Student: The target is a PEP-CTERM protein-sorting domain-containing protein from Oxalobacteraceae: MAAALTATQAGAAPISLQGSTITGTYNGSAEGMLGLDHLFQPEPGSNITTIDPNGYEEVEFLSADTLFAFDFSATGRLTVTLNALEAPLGNYRALFDFGSGLAQRIGSFTLDDTSGIGTLPVLSVINEHAIAIDLSTVTWNDAFSGFSAQIGAAAEVPEPGSAGLALAGLAGLALARRRKSAAQR
The starting design is a 65-residue minibinder: YEEVYEMLKQLLRLYLKIKEEKTEENIQEHIDVYEKTKEKAEKIGEKKILNHLKIAKHMFNIVTQ

The predicted pose of the binder on its target:
Amino acid sequence: MAAALTATQAGAAPISLQGSTITGTYNGSAEGMLGLDHLFQPEPGSNITTIDPNGYEEVEFLSADTLFAFDFSATGRLTVTLNALEAPLGNYRALFDFGSGLAQRIGSFTLDDTSGIGTLPVLSVINEHAIAIDLSTVTWNDAFSGFSAQIGAAAEVPEPGSAGLALAGLAGLALARRRKSAAQR
Amino acid sequence: YEEVYEMLKQLLRLYLKIKEEKTEENIQEHIDVYEKTKEKAEKIGEKKILNHLKIAKHMFNIVTQ
Repeated sequence: MAAALTATQAGAAPISLQGSTITGTYNGSAEGMLGLDHLFQPEPGSNITTIDPNGYEEVEFLSADTLFAFDFSATGRLTVTLNALEAPLGNYRALFDFGSGLAQRIGSFTLDDTSGIGTLPVLSVINEHAIAIDLSTVTWNDAFSGFSAQIGAAAEVPEPGSAGLALAGLAGLALARRRKSAAQR
Repeated sequence: YEEVYEMLKQLLRLYLKIKEEKTEENIQEHIDVYEKTKEKAEKIGEKKILNHLKIAKHMFNIVTQ
């Protein structure tokens, strides 16, 4: 992150996942992820679920080995829950792709509530419409323990002309209210 | 509240028993615990608990096919 450009604080711009169609894979396999739209049945296309714009917070995906439940909120919060008495040692990687229907680009994916786990997962932003989670290192406090993480939108980059205009009396020498913390950037 | 989570854990244990040895006794025990858990979960009304119960039912259906 460039020092002159303040990093967006705590998932800066909220992202909306409302109405998004999510494609999941587990350990590189579409068959490894079972989606709510298919009632978690192991059938072709089950790894695809759409977030109901008026729906309740529901589990959108269950890994096919039944170990992990994935719950996405419309505001970009992901909750991952252990659906077992314990998680055996193993390789556990999930990837979620929101596709071109996502109105905003993904710019961050950061842990939020980790009180239900010990060793932390590894989170990645794969690209502007996809995230990944490596659960292999996670130690779970108990059955149904979990953690949450927040998906954030990438900051919109002003056109170069817009950046130039921010310097004058409208925003020039002085920082606007928004740049009190030296957003500069 | 904590009691319903212990019942959900018991459903996990019974799932594993059915998976290892599918007997009428194990299946019936799961059915009985599930119904009691469902009553308590619906009384509490918390979405997280109801989601856990939904998944437990799905796992039961798969393992008893």
Where do they meet?

Tutor: Binder helix 1 lies against target N83, A84, L85 and F144, with a salt bridge to D142. Helix 3 also reaches target F144 and covers nonpolar F40, V59 and L62, beside acidic E57 and E58. All structures and outcomes here are computed, with no experimental confirmation.

Student: What does the binder mutation H58F do?

Tutor: It ranks about the same, so the start remains the running best. On helix 3, phenylalanine keeps histidine's contact with target F40 and reaches L62, but loses the hydrogen bond to F40's backbone. These effects may cancel.

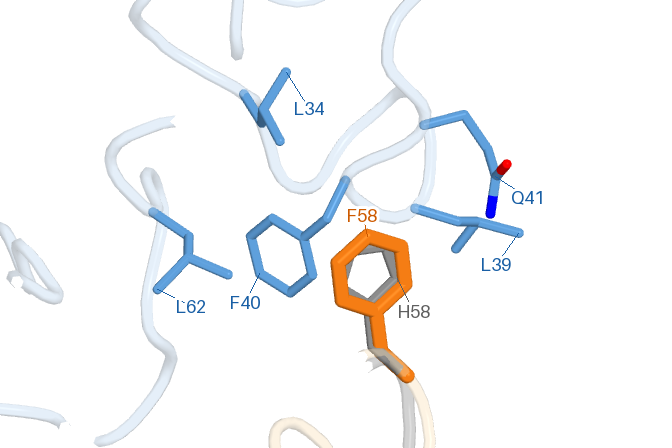
H58F near target F40, Q41 and L62, with the old side chain gray, the new one orange and target residues blue. Here and below, any dashes link polar atoms that lie close in one sampled model; the text follows the consensus of the predictions, so the two can differ.

Student: And L16E with H58I?

Tutor: Again the ranking hardly moves. Isoleucine touches target F40 without the hydrogen bond, while helix 1 position 16 loses a marginal contact with target L85. Elsewhere, binder Y15 gains a hydrogen bond to target T66, perhaps offsetting lost helix 3 contacts.

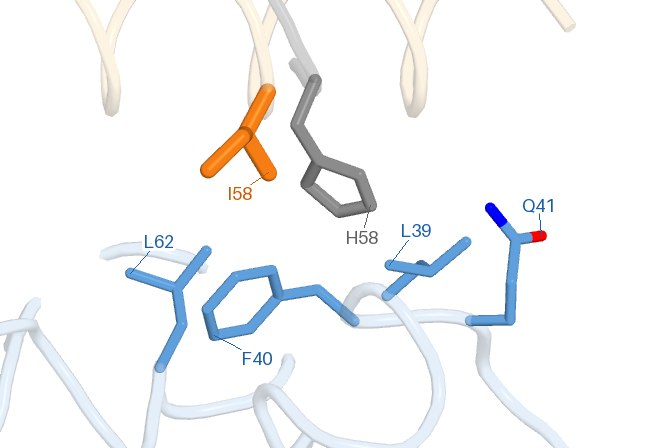
H58I near target F40, Q41 and L62.

Student: What about L12A with H58F?

Tutor: This variant is predicted to bind more weakly. Binder L12 nestles among target N83, A84, L85 and F144, whereas alanine reaches only L85. Since H58F alone is neutral, the lost leucine bulk is the likely cause.

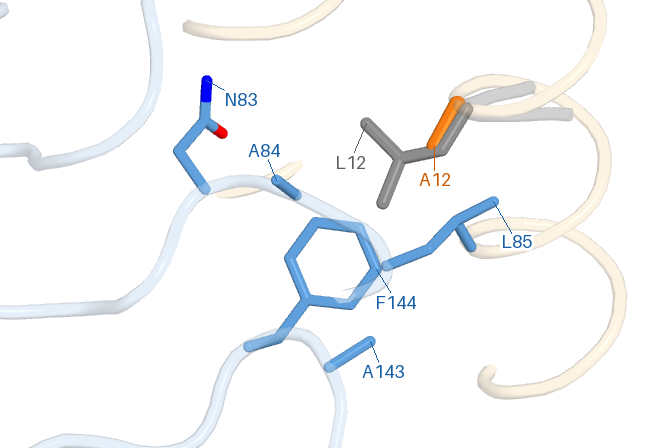
L12A beside target N83, A84, L85 and F144.

Student: How do K9R and K48M fare?

Tutor: They rank lower. Arginine preserves lysine's contacts, including the salt bridge to target D142, and helix 3 position 48 merely shifts from grazing target F144 to grazing T81. The contacts don't explain the decline.

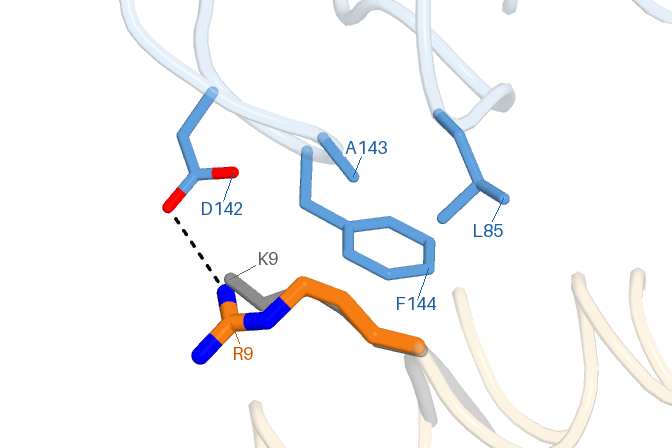
K9R beside target L85, D142 and F144.

Student: What happens with H52R and M59E?

Tutor: The modelled interface deteriorates sharply. Arginine keeps target F144 and adds T81; glutamate keeps target T66 and hydrogen-bonds to N83. Partly burying these helix 3 charges may cost more than the new contacts repay, though neither mutation is isolated.

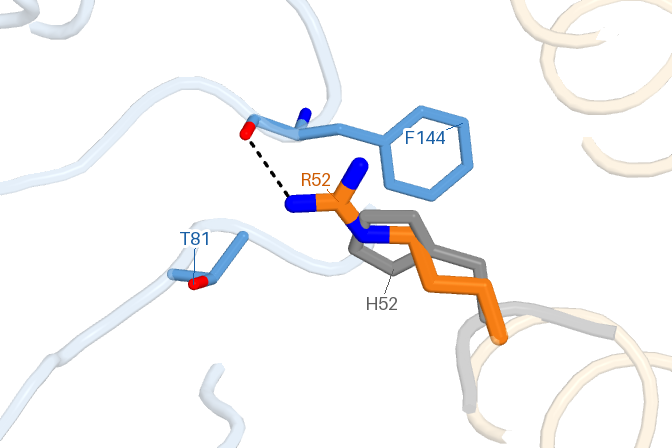
H52R beside target T81 and F144.

Student: And N51Q with I55E?

Tutor: Predicted binding weakens. Glutamine loses asparagine's hydrogen bond to the backbone of target E57. Binder I55 rests on target V59 and L62, while glutamate retains only V59, and its charge probably suits that nonpolar patch poorly.

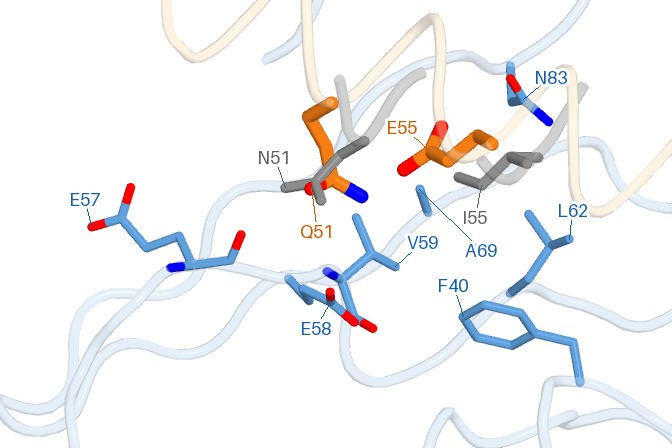
I55E and N51Q near target E57, V59 and L62.

Student: Suppose K47F, N51L and H52F come together?

Tutor: That variant ranks lower. Position 47 moves from target Y56 to E57, position 51 trades its backbone hydrogen bond for contact with target E58, and position 52 touches target T81 as well as F144. Greasy side chains may be poor partners for the acidic loop.

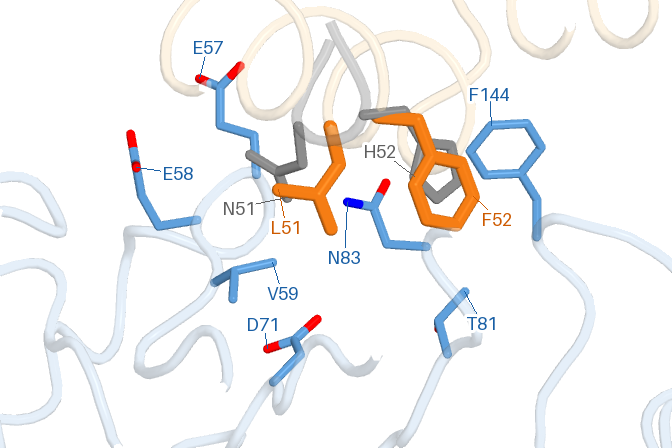
N51L and H52F near target E58, V59, T81 and F144.

Student: What about L8F, L12K and K54E?

Tutor: It ranks far lower, and the binder cannot be placed reliably. In the running best, both leucines touch target F144 and binder K54 pairs with target E58. Crowding, buried charge or repulsion could each contribute.

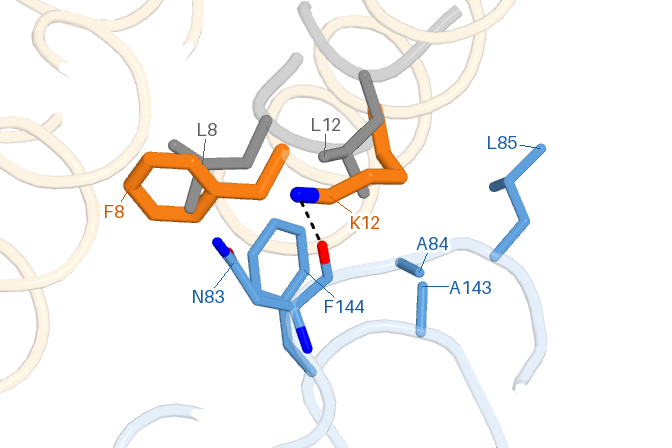
L12K and L8F with target N83, L85 and F144.

Student: And L8V with Y15G?

Tutor: Binding is predicted to be much weaker, with no trustworthy bound arrangement. Valine may fall short of target F144, which leucine touches. Binder Y15 only brushes target T66, but glycine could destabilize helix 1.

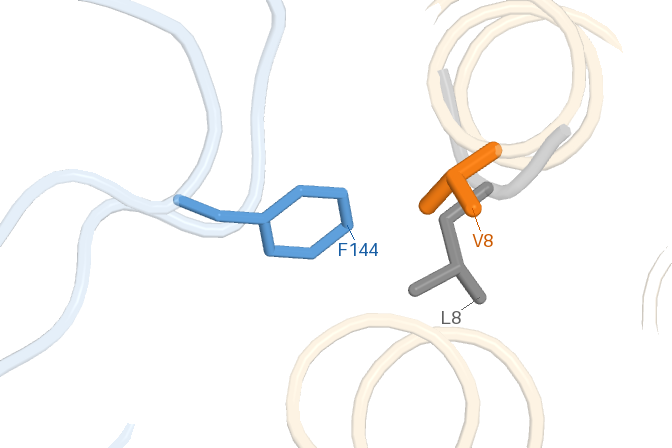
L8V with target F144.

Student: How about H52A, H58F and I62R?

Tutor: The modelled interface improves, making this the running best. Alanine still touches target F144, phenylalanine spreads across target F40, Q41 and L62, and arginine reaches target P42 where isoleucine had no steady partner. Binder K48 gains a hydrogen bond to target F144's backbone, although binder N51 loses its own and K47 leaves target Y56. H58F alone is neutral, so the gain presumably needs at least one of its companions.

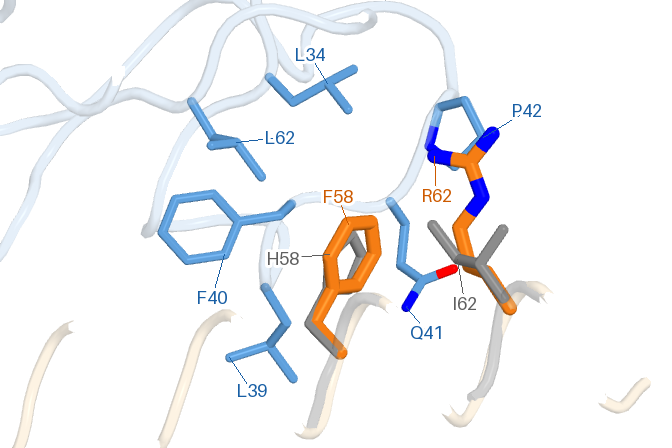
H58F and I62R near target F40, Q41, P42 and L62.

Student: Building on that, what do L8E, K48S and K54I do?

Tutor: They rank lower. Glutamate replaces leucine against target F144, serine loses the hydrogen bond to that residue's backbone, and isoleucine gives up the salt bridge to target E58. Any of these might outweigh a new bridge between binder K47 and target D71.

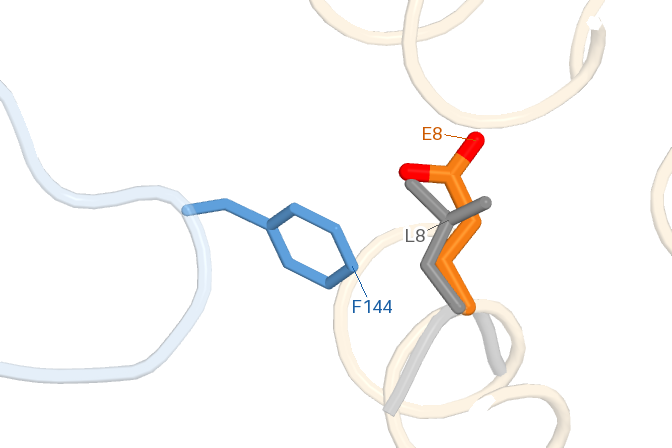
L8E beside target F144.

Student: And N51D with R62L?

Tutor: Predicted binding is essentially unchanged, so neither is kept. Aspartate still touches target V59 but sits near negatively charged D71, perhaps compensated by binder K47 pairing with D71. Leucine meets target P42 as arginine does, suggesting that contact needs no charge.

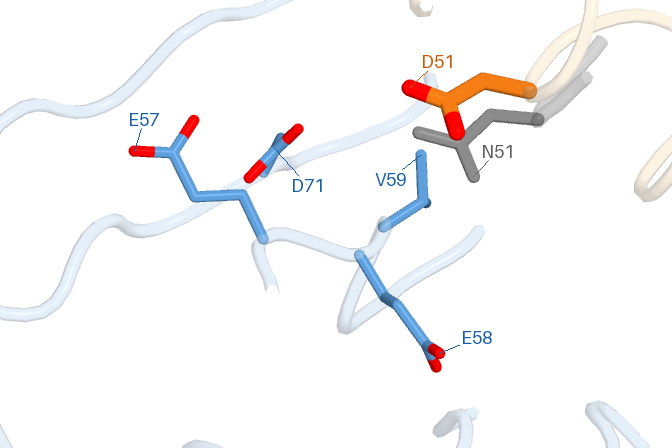
N51D near target E57, V59 and D71.

Student: What does N51F do alone?

Tutor: The modelled interface deteriorates. Besides target V59, the ring reaches F40 and A69, but binder K48 loses its hydrogen bond, binder I55 leaves target V59, and binder R62 leaves target P42. The added bulk probably displaces helix 3.

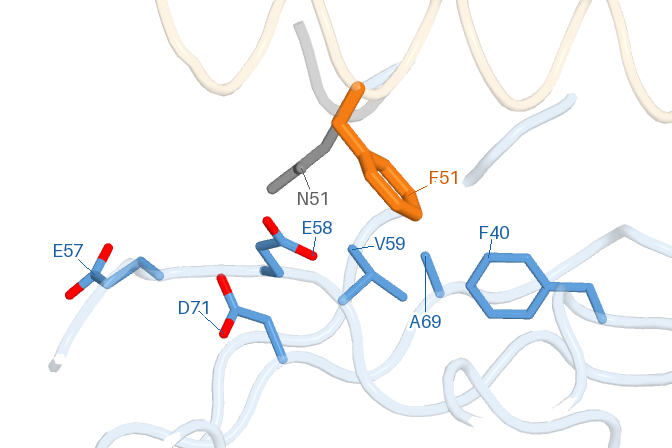
N51F near target F40, V59 and A69.

Student: How do L16V and A52L fare?

Tutor: They rank about level with the running best, which stays. Valine drops a faint contact with target L85, and leucine touches target F144 just as alanine does. Position 52 apparently tolerates either size.

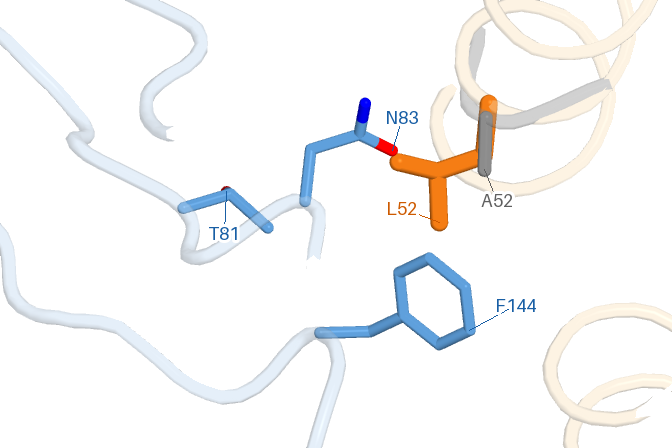
A52L near target T81, N83 and F144.

Student: What about E35L with I55L?

Tutor: This variant is predicted to bind more tightly and becomes the running best. Position 55 keeps target L62 and exchanges V59 for F40 and N83, so leucine's different branching may fit better. Position 35, on helix 2, has no steady target contact either way, but could contribute through the fold.

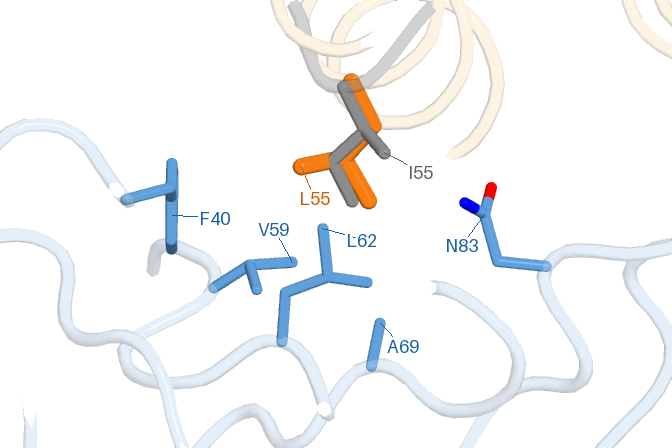
I55L among target F40, V59, L62 and N83.

Student: And Y1D?

Tutor: It ranks higher and is carried forward. Neither residue steadily touches the target, so contacts offer no explanation. Aspartate near a helix's amino end can stabilize it, which is one possibility.

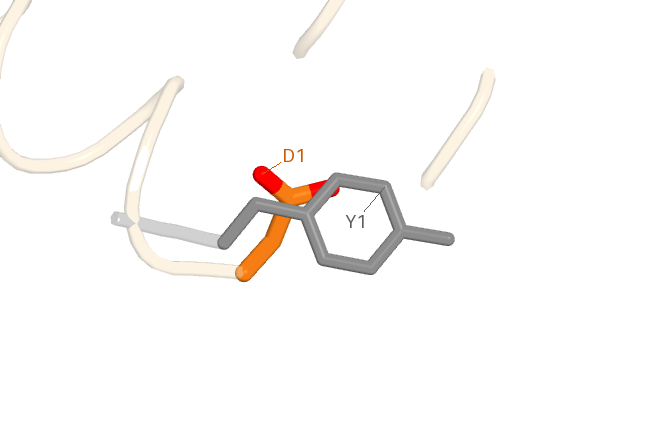
Y1D, with no target residue close enough to draw.

Student: Which design is best overall?

Tutor: The one carrying Y1D, E35L, H52A, I55L, H58F and I62R, which ranks far above the start and has a confidently predicted interface: DEEVYEMLKQLLRLYLKIKEEKTEENIQEHIDVYLKTKEKAEKIGEKKILNALKLAKFMFNRVTQ

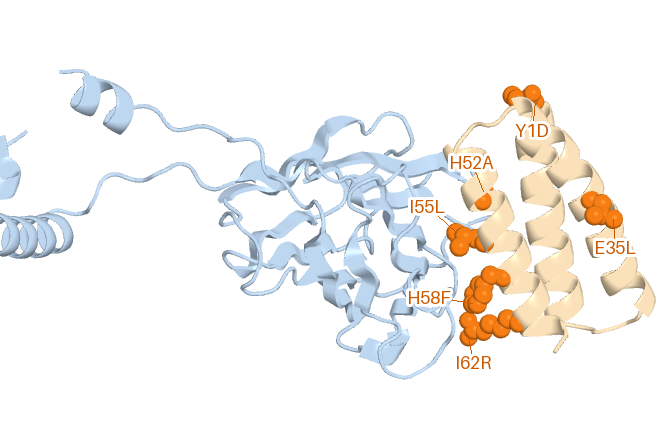
The final complex, with the target pale blue, the binder pale orange and side chains that differ from the start as orange spheres.

Student: So what does this target want from a binder?

Tutor: On helix 1, the predictions favor Y5, L8 and L12 around target F144, with a full-sized nonpolar side chain at 12 and K9 pairing with target D142. On helix 3, they favor nonpolar L55 and F58 over target F40 and L62, alanine or leucine at 52, and M59 against target T66. The best design also keeps binder K48 and N51 hydrogen-bonded to the target backbone.

They disfavor shrinking binder position 12 or putting a large ring at 51. Charges at 8, 12, 52, 55 or 59 and glycine within helix 1 also look risky, though that evidence comes only from combined mutations.